Student: What is the target, and where does the binder sit on it?

Tutor: It is the C-terminal domain-containing protein of the septum formation inhibitor MinC, from Alphaproteobacteria. The binder, an antibody Fv, sits on a patch of strands and adjoining loops. All structures and binding effects here are computed predictions, with no experimental measurement behind them.

Student: Here is the target: MPGAAPHVEPHAHADANTLLIDQPVRSGQSVVFERGDITILGSVASGAEVMAGGSVHVYGTLRGRAIAGLAGNANARIFCSKLQAELLSIDGVYQTADDMPARILGKPVQAWLENDQMKISVLE

And the starting Fv: VH: QVQLVQSGSEVKKPGASVKVSCKASGYDVTGTRISWVRQAPGQGLEWMGWIKFESGRTKYGNNLQGRVTVTTDTSTATAYMEVRSLTSDDTAVYYCARLPYIGLEGGQEVWGQGTLVTVSS VL: DVVMTQSPLSLPVTLGQPASISCRSSQSLRESFAELLINWFQQRPGQSPRRLIYKISSRDSGVPDRFSGSGSGTTFTLKISRVEAEDVGIYYCMQELQNLITFGQGTKVEIK

Here is the predicted structure of the unmutated complex.
Amino acid sequence: MPGAAPHVEPHAHADANTLLIDQPVRSGQSVVFERGDITILGSVASGAEVMAGGSVHVYGTLRGRAIAGLAGNANARIFCSKLQAELLSIDGVYQTADDMPARILGKPVQAWLENDQMKISVLE
Amino acid sequence: QVQLVQSGSEVKKPGASVKVSCKASGYDVTGTRISWVRQAPGQGLEWMGWIKFESGRTKYGNNLQGRVTVTTDTSTATAYMEVRSLTSDDTAVYYCARLPYIGLEGGQEVWGQGTLVTVSS
Amino acid sequence: DVVMTQSPLSLPVTLGQPASISCRSSQSLRESFAELLINWFQQRPGQSPRRLIYKISSRDSGVPDRFSGSGSGTTFTLKISRVEAEDVGIYYCMQELQNLITFGQGTKVEIK
Repeated sequence: MPGAAPHVEPHAHADANTLLIDQPVRSGQSVVFERGDITILGSVASGAEVMAGGSVHVYGTLRGRAIAGLAGNANARIFCSKLQAELLSIDGVYQTADDMPARILGKPVQAWLENDQMKISVLE
Repeated sequence: QVQLVQSGSEVKKPGASVKVSCKASGYDVTGTRISWVRQAPGQGLEWMGWIKFESGRTKYGNNLQGRVTVTTDTSTATAYMEVRSLTSDDTAVYYCARLPYIGLEGGQEVWGQGTLVTVSS
Repeated sequence: DVVMTQSPLSLPVTLGQPASISCRSSQSLRESFAELLINWFQQRPGQSPRRLIYKISSRDSGVPDRFSGSGSGTTFTLKISRVEAEDVGIYYCMQELQNLITFGQGTKVEIK
């Protein structure tokens, strides 16, 4: 049937190199975009996860899991406005909540890899 | 369609080396990872290592790192695995596989057909 | 390194009956990325392995719904609710931690 409304995908920009989510990601939800970056305008709840082929940007509190650099992109980064994450992972290198020093918790941060080790710094 | 095609079986004497090829087709290999897994007769799967196309970054299993070298040629979409100083304990079927490190829906897992390497005096 | 220990190693099953295979890690995977990478593979006689289950409990494409996975922390389970003749083969769990892959030893499922 030509002219049948396609069931529901945002068409124009979600499919390029970036997926934009303009609401919080709730506990139990999983957002996946293998082809590029994910930007969340909101918080990522405990028990929620965001998985990107590229970088992950959370403009809110990151409490759940952020996984960047799917399938080997070691240059991906994770950004959030307030770090309370259960897990950060870039290209299979991860840190859990237990591995994160108190000085960065609750802060705006970026995470990246240097020499296969995760570095996390506070954004001013 | 996505496939991995390996070179044919080999018979080697102890002390020799073997190099197995694995040609990928049906997808863009750039930046992707190929694992090598072997299986001795009657035994389980043993991960040997992986390599990423283009960058050439590798990881190896603990028991094999000294004798195993994996390489790639991105222009021909081919991965290679070489085992040096062969012994009879190295008799096995050697697989290449694309094993997604994130098991996502619509996963892109694929295995080569396997290459039997027999090491005998 | 993480060691994955499967139990049982041999599992004779009557057709139509359930089967359960356990895989235990030498360290907890709950708070690490490794729980997301728990996979189960089937290897039929004479064939390359194929994936059945990924991310602990998600069935791969084309896998019958009689296969299910569960678990957390150190213990993960594959269940077959009603074994069929085509289910004969060896089943492996697999995990990846810090880019290092480990298989369990395998569980041989046979009909009888």

I number sequentially along each chain, calling the heavy chain HC and the light chain LC. What happens with glycine in place of HC Lys52, valine in place of HC Ile102 and leucine in place of LC Asn99?

Tutor: The variant is predicted to be neutral, so the starting design remains the reference, the best so far. In CDR-H2, Lys52's salt bridge to target Asp91 and backbone hydrogen bond to Gly72 disappear. In CDR-H3, Val102 loses the contact with target Leu70. In CDR-L3, Leu99 trades a hydrogen bond to target Asp91's backbone for contact with Val93. The pose shifts, which may offset these losses.

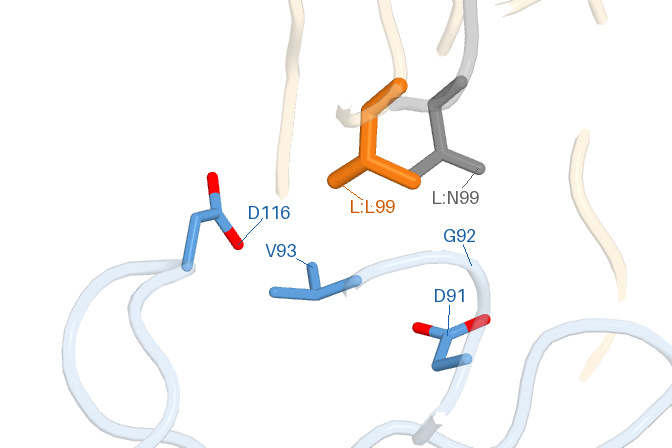
Leucine in place of LC Asn99 near target Asp91, Gly92 and Val93, with the old side chain gray, the new one orange and target residues blue. Here and below, any dashes link polar atoms that lie close in one sampled model; only those that persist from model to model count as bonds in the text.

Student: What about histidine in place of LC Gln98 and aspartate in place of LC Asn99?

Tutor: Computed binding drops sharply. In the reference, Gln98 lies against target Tyr94, and Asn99 hydrogen-bonds to the backbone of target Asp91. No reliable pose emerges for the variant, but an acid beside Asp91 could plausibly be repelled.

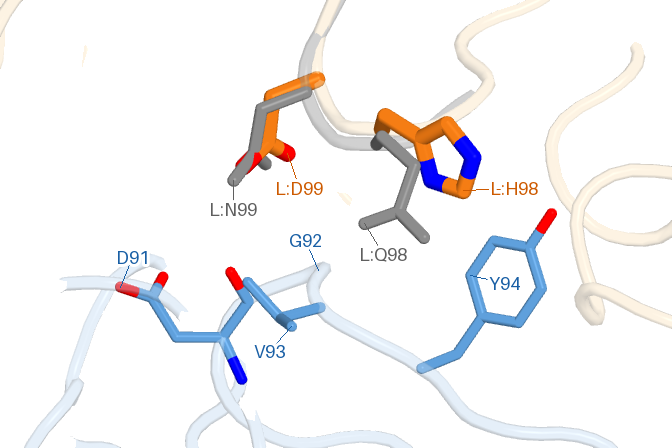
LC His98 and Asp99, overlaid on the reference pose near target Asp91, Gly92 and Tyr94.

Student: Asparagine in place of HC Lys52, with methionine in place of HC Tyr101?

Tutor: That pair underperforms in silico. Tyr101 ordinarily touches target Leu70, Asp91 and Gly92, hydrogen-bonding to Gly92's backbone. Losing its ring and hydroxyl may matter, since losing Lys52 is tolerated in another combination, but the new pose is too uncertain to tell.

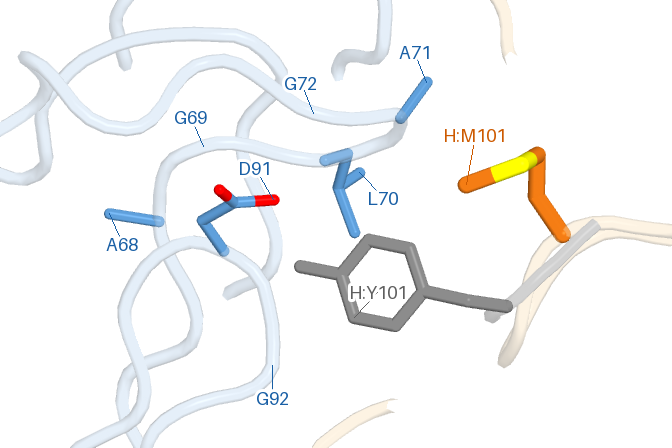
Methionine in place of HC Tyr101, overlaid on the reference pose near target Leu70, Asp91 and Gly92.

Student: And serine in place of HC Leu104, with proline in place of LC Ile101?

Tutor: The calculation disfavors it. Leu104, in CDR-H3, only grazes target Val32, Glu34, Met51 and Leu70, while Ile101 makes no lasting contact. The variant has no dependable pose, and the old contacts explain little. Proline might distort CDR-L3.

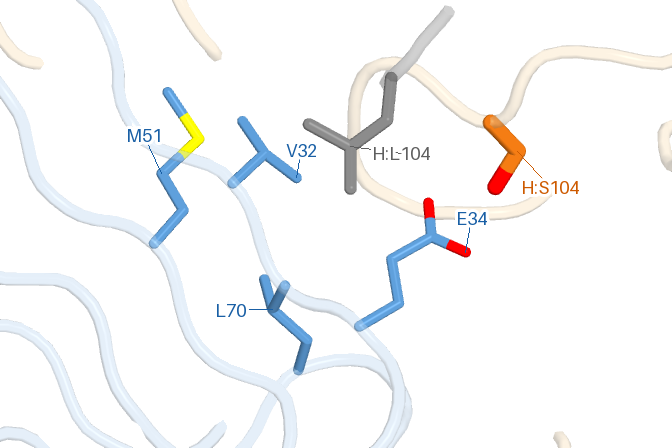
Serine in place of HC Leu104, overlaid on the reference pose near target Glu34, Met51 and Leu70.

Student: How about asparagine in place of LC Arg30 and leucine in place of LC Ala34?

Tutor: Computed binding goes up greatly, and this becomes the reference. Neither original CDR-L1 residue holds the target, nor does Asn30, but Leu34 reaches target Leu87 and Tyr94. Nearby, LC Ser32 gains a hydrogen bond to target Arg65, and LC Phe33 exchanges target Ser89 and Tyr94 for Met51, although LC Glu31 approaches the like-charged target Glu86. Fuller coverage of a hydrophobic patch probably helps, but neither mutation is tested alone.

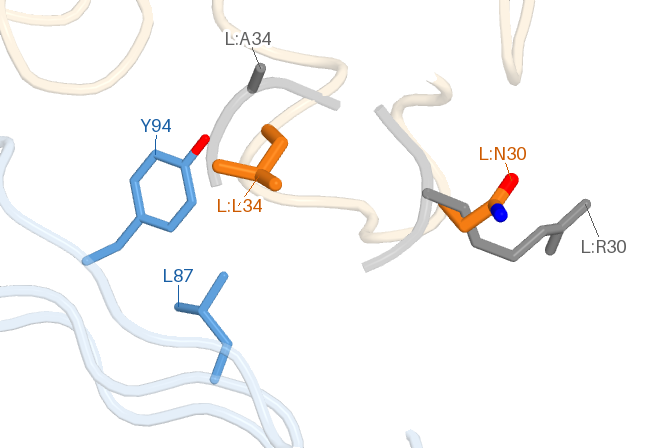
LC Leu34 and Asn30, shown with target Leu87 and Tyr94.

Student: What of tyrosine in place of HC Leu104, isoleucine in place of LC Leu97 and leucine in place of LC Gln98?

Tutor: These are predicted to be severely damaging. In the reference, Leu104 rests on target Met51 and Leu70, Leu97 and Gln98 both touch target Tyr94, and Gln98 hydrogen-bonds to its backbone. A leucine side chain cannot make that bond, though without a trustworthy pose the cause stays open.

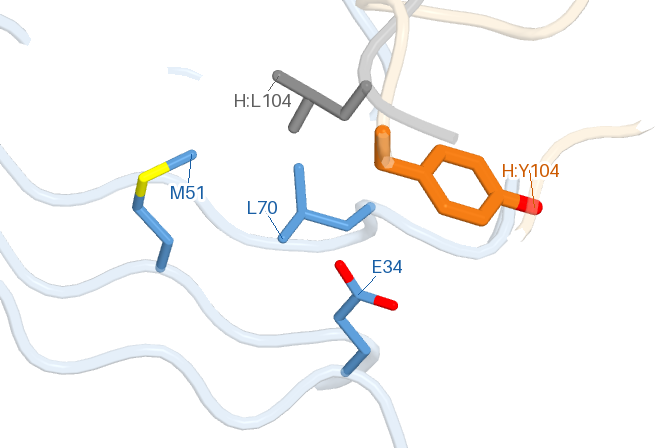
Tyrosine in place of HC Leu104, overlaid on the reference pose near target Glu34, Met51 and Leu70.

Student: Asparagine in place of both HC Asp28 and HC Gly31, plus arginine in place of LC Leu36?

Tutor: This outperforms the reference in silico and replaces it. None of the old residues holds the target. In CDR-H1, Asn28 stays clear and Asn31 just brushes target Ala71. Arg36, in CDR-L1, forms a salt bridge with target Glu49, the likeliest source of the gain despite the positive target Arg65 nearby.

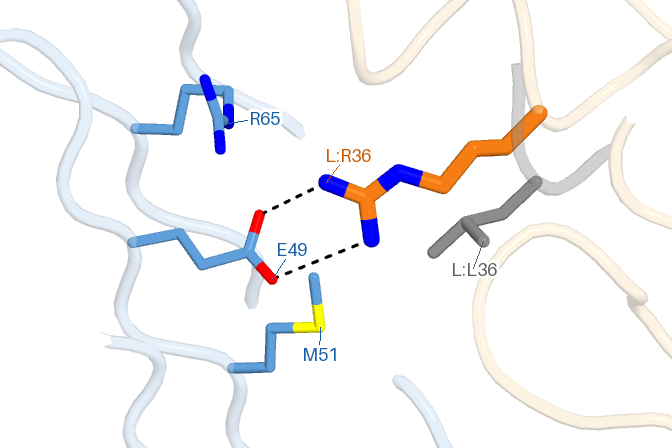
Arginine in place of LC Leu36, with target Glu49, Met51 and Arg65.

Student: Suppose we put asparagine in place of HC Arg57, phenylalanine in place of LC Gln98 and methionine in place of LC Asn99?

Tutor: The variant is strongly disfavored by the calculation. It cannot be placed with confidence, but it removes the groups behind three polar links: Arg57's salt bridge from CDR-H2 to target Asp116, and the hydrogen bonds from Gln98 and Asn99 to the target backbone.

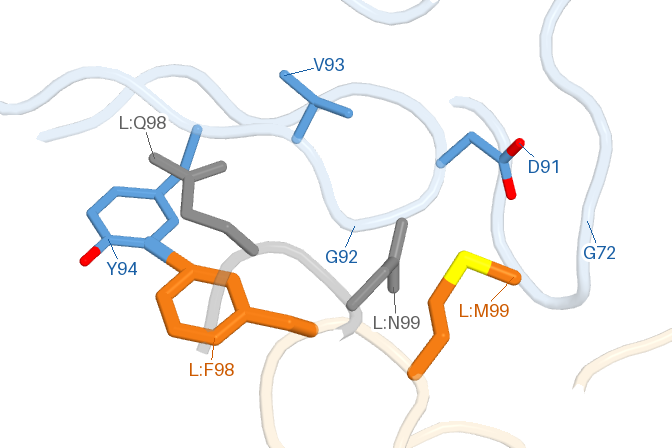
LC Phe98 and Met99, shown with target Asp91, Gly92 and Tyr94.

Student: Tyrosine in place of LC Phe33 and histidine in place of LC Asn99?

Tutor: Computed binding falls steeply. Tyr33 keeps target Ile67 and Leu87 but loses Met51, perhaps because a hydroxyl suits that greasy patch poorly. His99 retains the backbone bond to target Asp91, so the contacts only partly explain so large a fall.

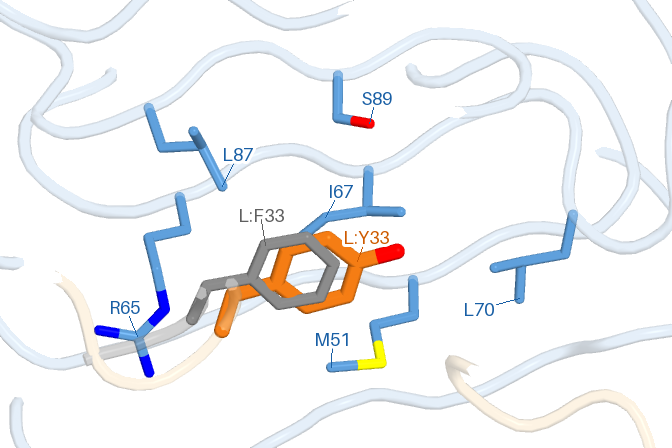
Tyrosine in place of LC Phe33, with target Met51, Ile67 and Leu87.

Student: And aspartate in place of HC Tyr101, with tyrosine in place of LC Gln98?

Tutor: Together they are predicted to be highly deleterious. The ring against target Gly92 goes, as does the glutamine bonded to target Tyr94. Asp101 might also be repelled by target Asp91, but no reliable pose shows this.

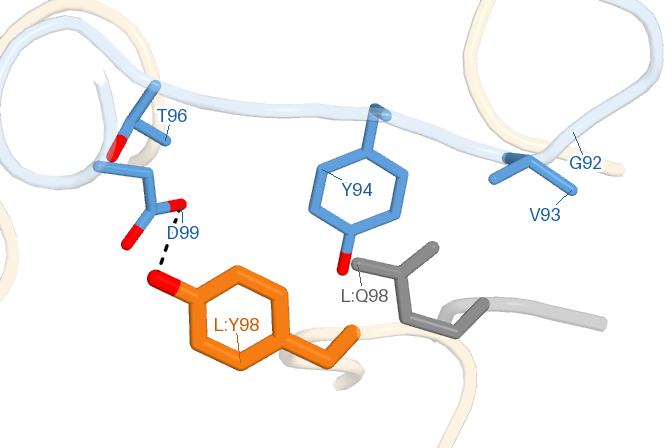
Tyrosine in place of LC Gln98, with target Gly92, Tyr94 and Thr96.

Student: What about alanine in place of LC Ser32, tryptophan in place of LC Phe33 and asparagine in place of LC Gln98?

Tutor: It underperforms badly in silico. Ala32 loses the hydrogen bond to target Arg65. Trp33 picks up target Arg65 and Tyr94 but leaves Met51, as does HC Leu104. The shorter Asn98 keeps the backbone bond to target Tyr94 without nestling against it. A new salt bridge from HC Arg57 to target Asp91 apparently cannot compensate.

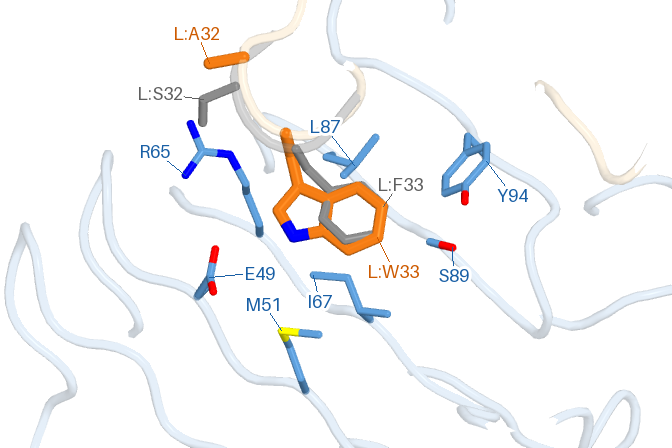
LC Trp33 and Ala32, shown with target Met51, Arg65, Ile67 and Leu87.

Student: Aspartate in place of HC Glu105, and asparagine in place of both LC Glu31 and LC Gln98?

Tutor: Computed binding goes far down. Asp105, in CDR-H3, leaves a negative charge beside target Glu34. Asn31 escapes the like charge of target Glu86, but gives up a salt bridge to Arg65 and close contact with Leu87. Asn98 again keeps its hydrogen bond while losing its snug fit on target Tyr94, a possible common cause.

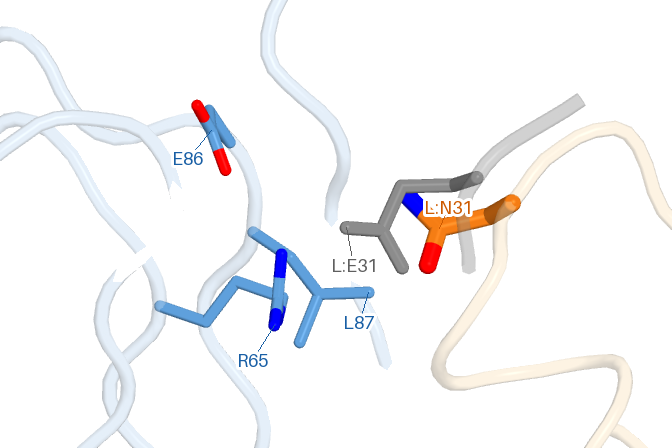
Asparagine in place of LC Glu31, with target Arg65, Glu86 and Leu87.

Student: How does tyrosine in place of each of LC Gln27, Leu97 and Asn99 fare?

Tutor: The calculation heavily disfavors it. Position 27 stays off the target, and Tyr97 only skims target Tyr94. Tyr99 leaves target Asp91 and Gly92 for Val93 and Tyr94, hydrogen-bonding to the latter. The pose moves and HC Leu104 loses target Leu70, suggesting that the bulky rings displace the Fv.

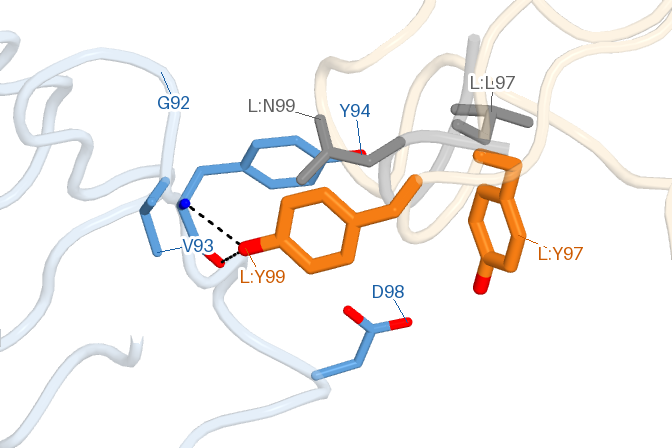
LC Tyr97 and Tyr99 near target Gly92, Val93 and Tyr94, with the earlier binder overlaid on the new pose.

Student: And serine in place of both HC Ile102 and HC Leu104, with asparagine in place of LC Glu31?

Tutor: This is predicted to be beneficial and becomes the reference. Position 102 has no lasting contact before or after. Ser104 trades target Met51 and Leu70 for a hydrogen bond to Glu34. HC Glu105 also bonds to that glutamate through its own backbone, and HC Tyr101 regains target Leu70. Asn31 again sheds both a salt bridge and a repulsion. Ser104 and Asn31 each appear in an earlier disfavored variant, so their companion mutations or the surrounding sequence probably matter.

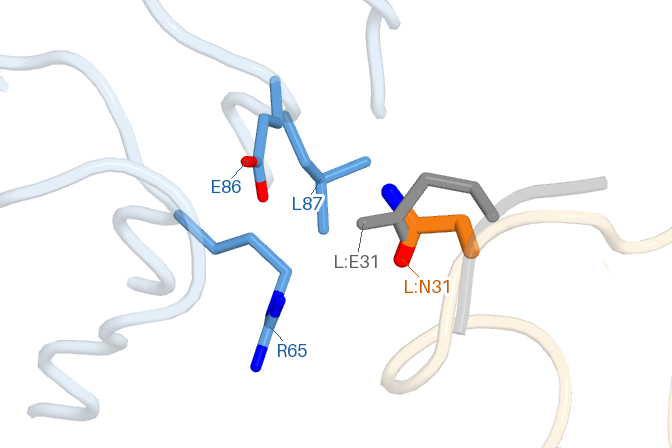
LC Asn31, replacing glutamate, beside target Arg65, Glu86 and Leu87.

Student: Which design is best overall?

Tutor: That one, with a confidently modelled interface and far better predicted binding than the start. It carries HC Asn28, Asn31, Ser102 and Ser104, and LC Asn30, Asn31, Leu34 and Arg36.

Its sequence: VH: QVQLVQSGSEVKKPGASVKVSCKASGYNVTNTRISWVRQAPGQGLEWMGWIKFESGRTKYGNNLQGRVTVTTDTSTATAYMEVRSLTSDDTAVYYCARLPYSGSEGGQEVWGQGTLVTVSS VL: DVVMTQSPLSLPVTLGQPASISCRSSQSLNNSFLERLINWFQQRPGQSPRRLIYKISSRDSGVPDRFSGSGSGTTFTLKISRVEAEDVGIYYCMQELQNLITFGQGTKVEIK

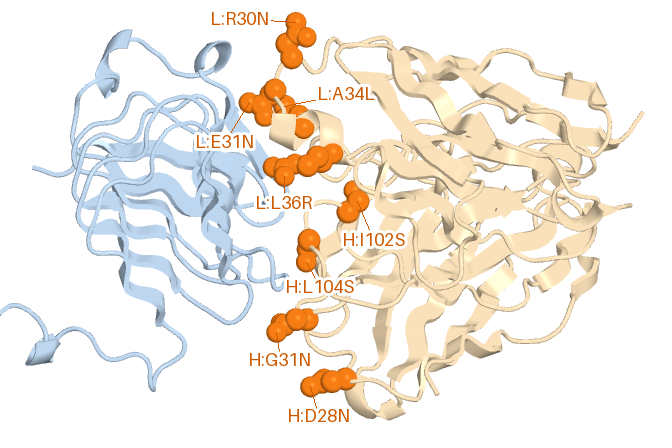
The whole final complex, with the target pale blue, the binder pale orange and side chains that differ from the start as orange spheres.

Student: So what does this target want from a binder?

Tutor: The predictions favor hydrophobic side chains over target Met51, Ile67, Leu87 and Tyr94, supplied by LC Phe33, Leu34 and Leu97, with HC Tyr101 covering target Leu70 and Gly92. Around them, they favor positive charges facing acids: LC Arg36 at target Glu49, HC Lys52 at Asp91 and HC Arg57 at Asp116. Small hydrogen-bonding groups complete the interface, with LC Ser32 at target Arg65, HC Ser104 at Glu34 and LC Asn99 at Asp91's backbone.

They also favor keeping LC Gln98, which both touches and hydrogen-bonds to target Tyr94; every variant replacing it fares far worse. Variants with larger rings at LC 33 or 97, or new acids near target Asp91, are disfavored too. Since mutations always come in groups, each preference remains an inference.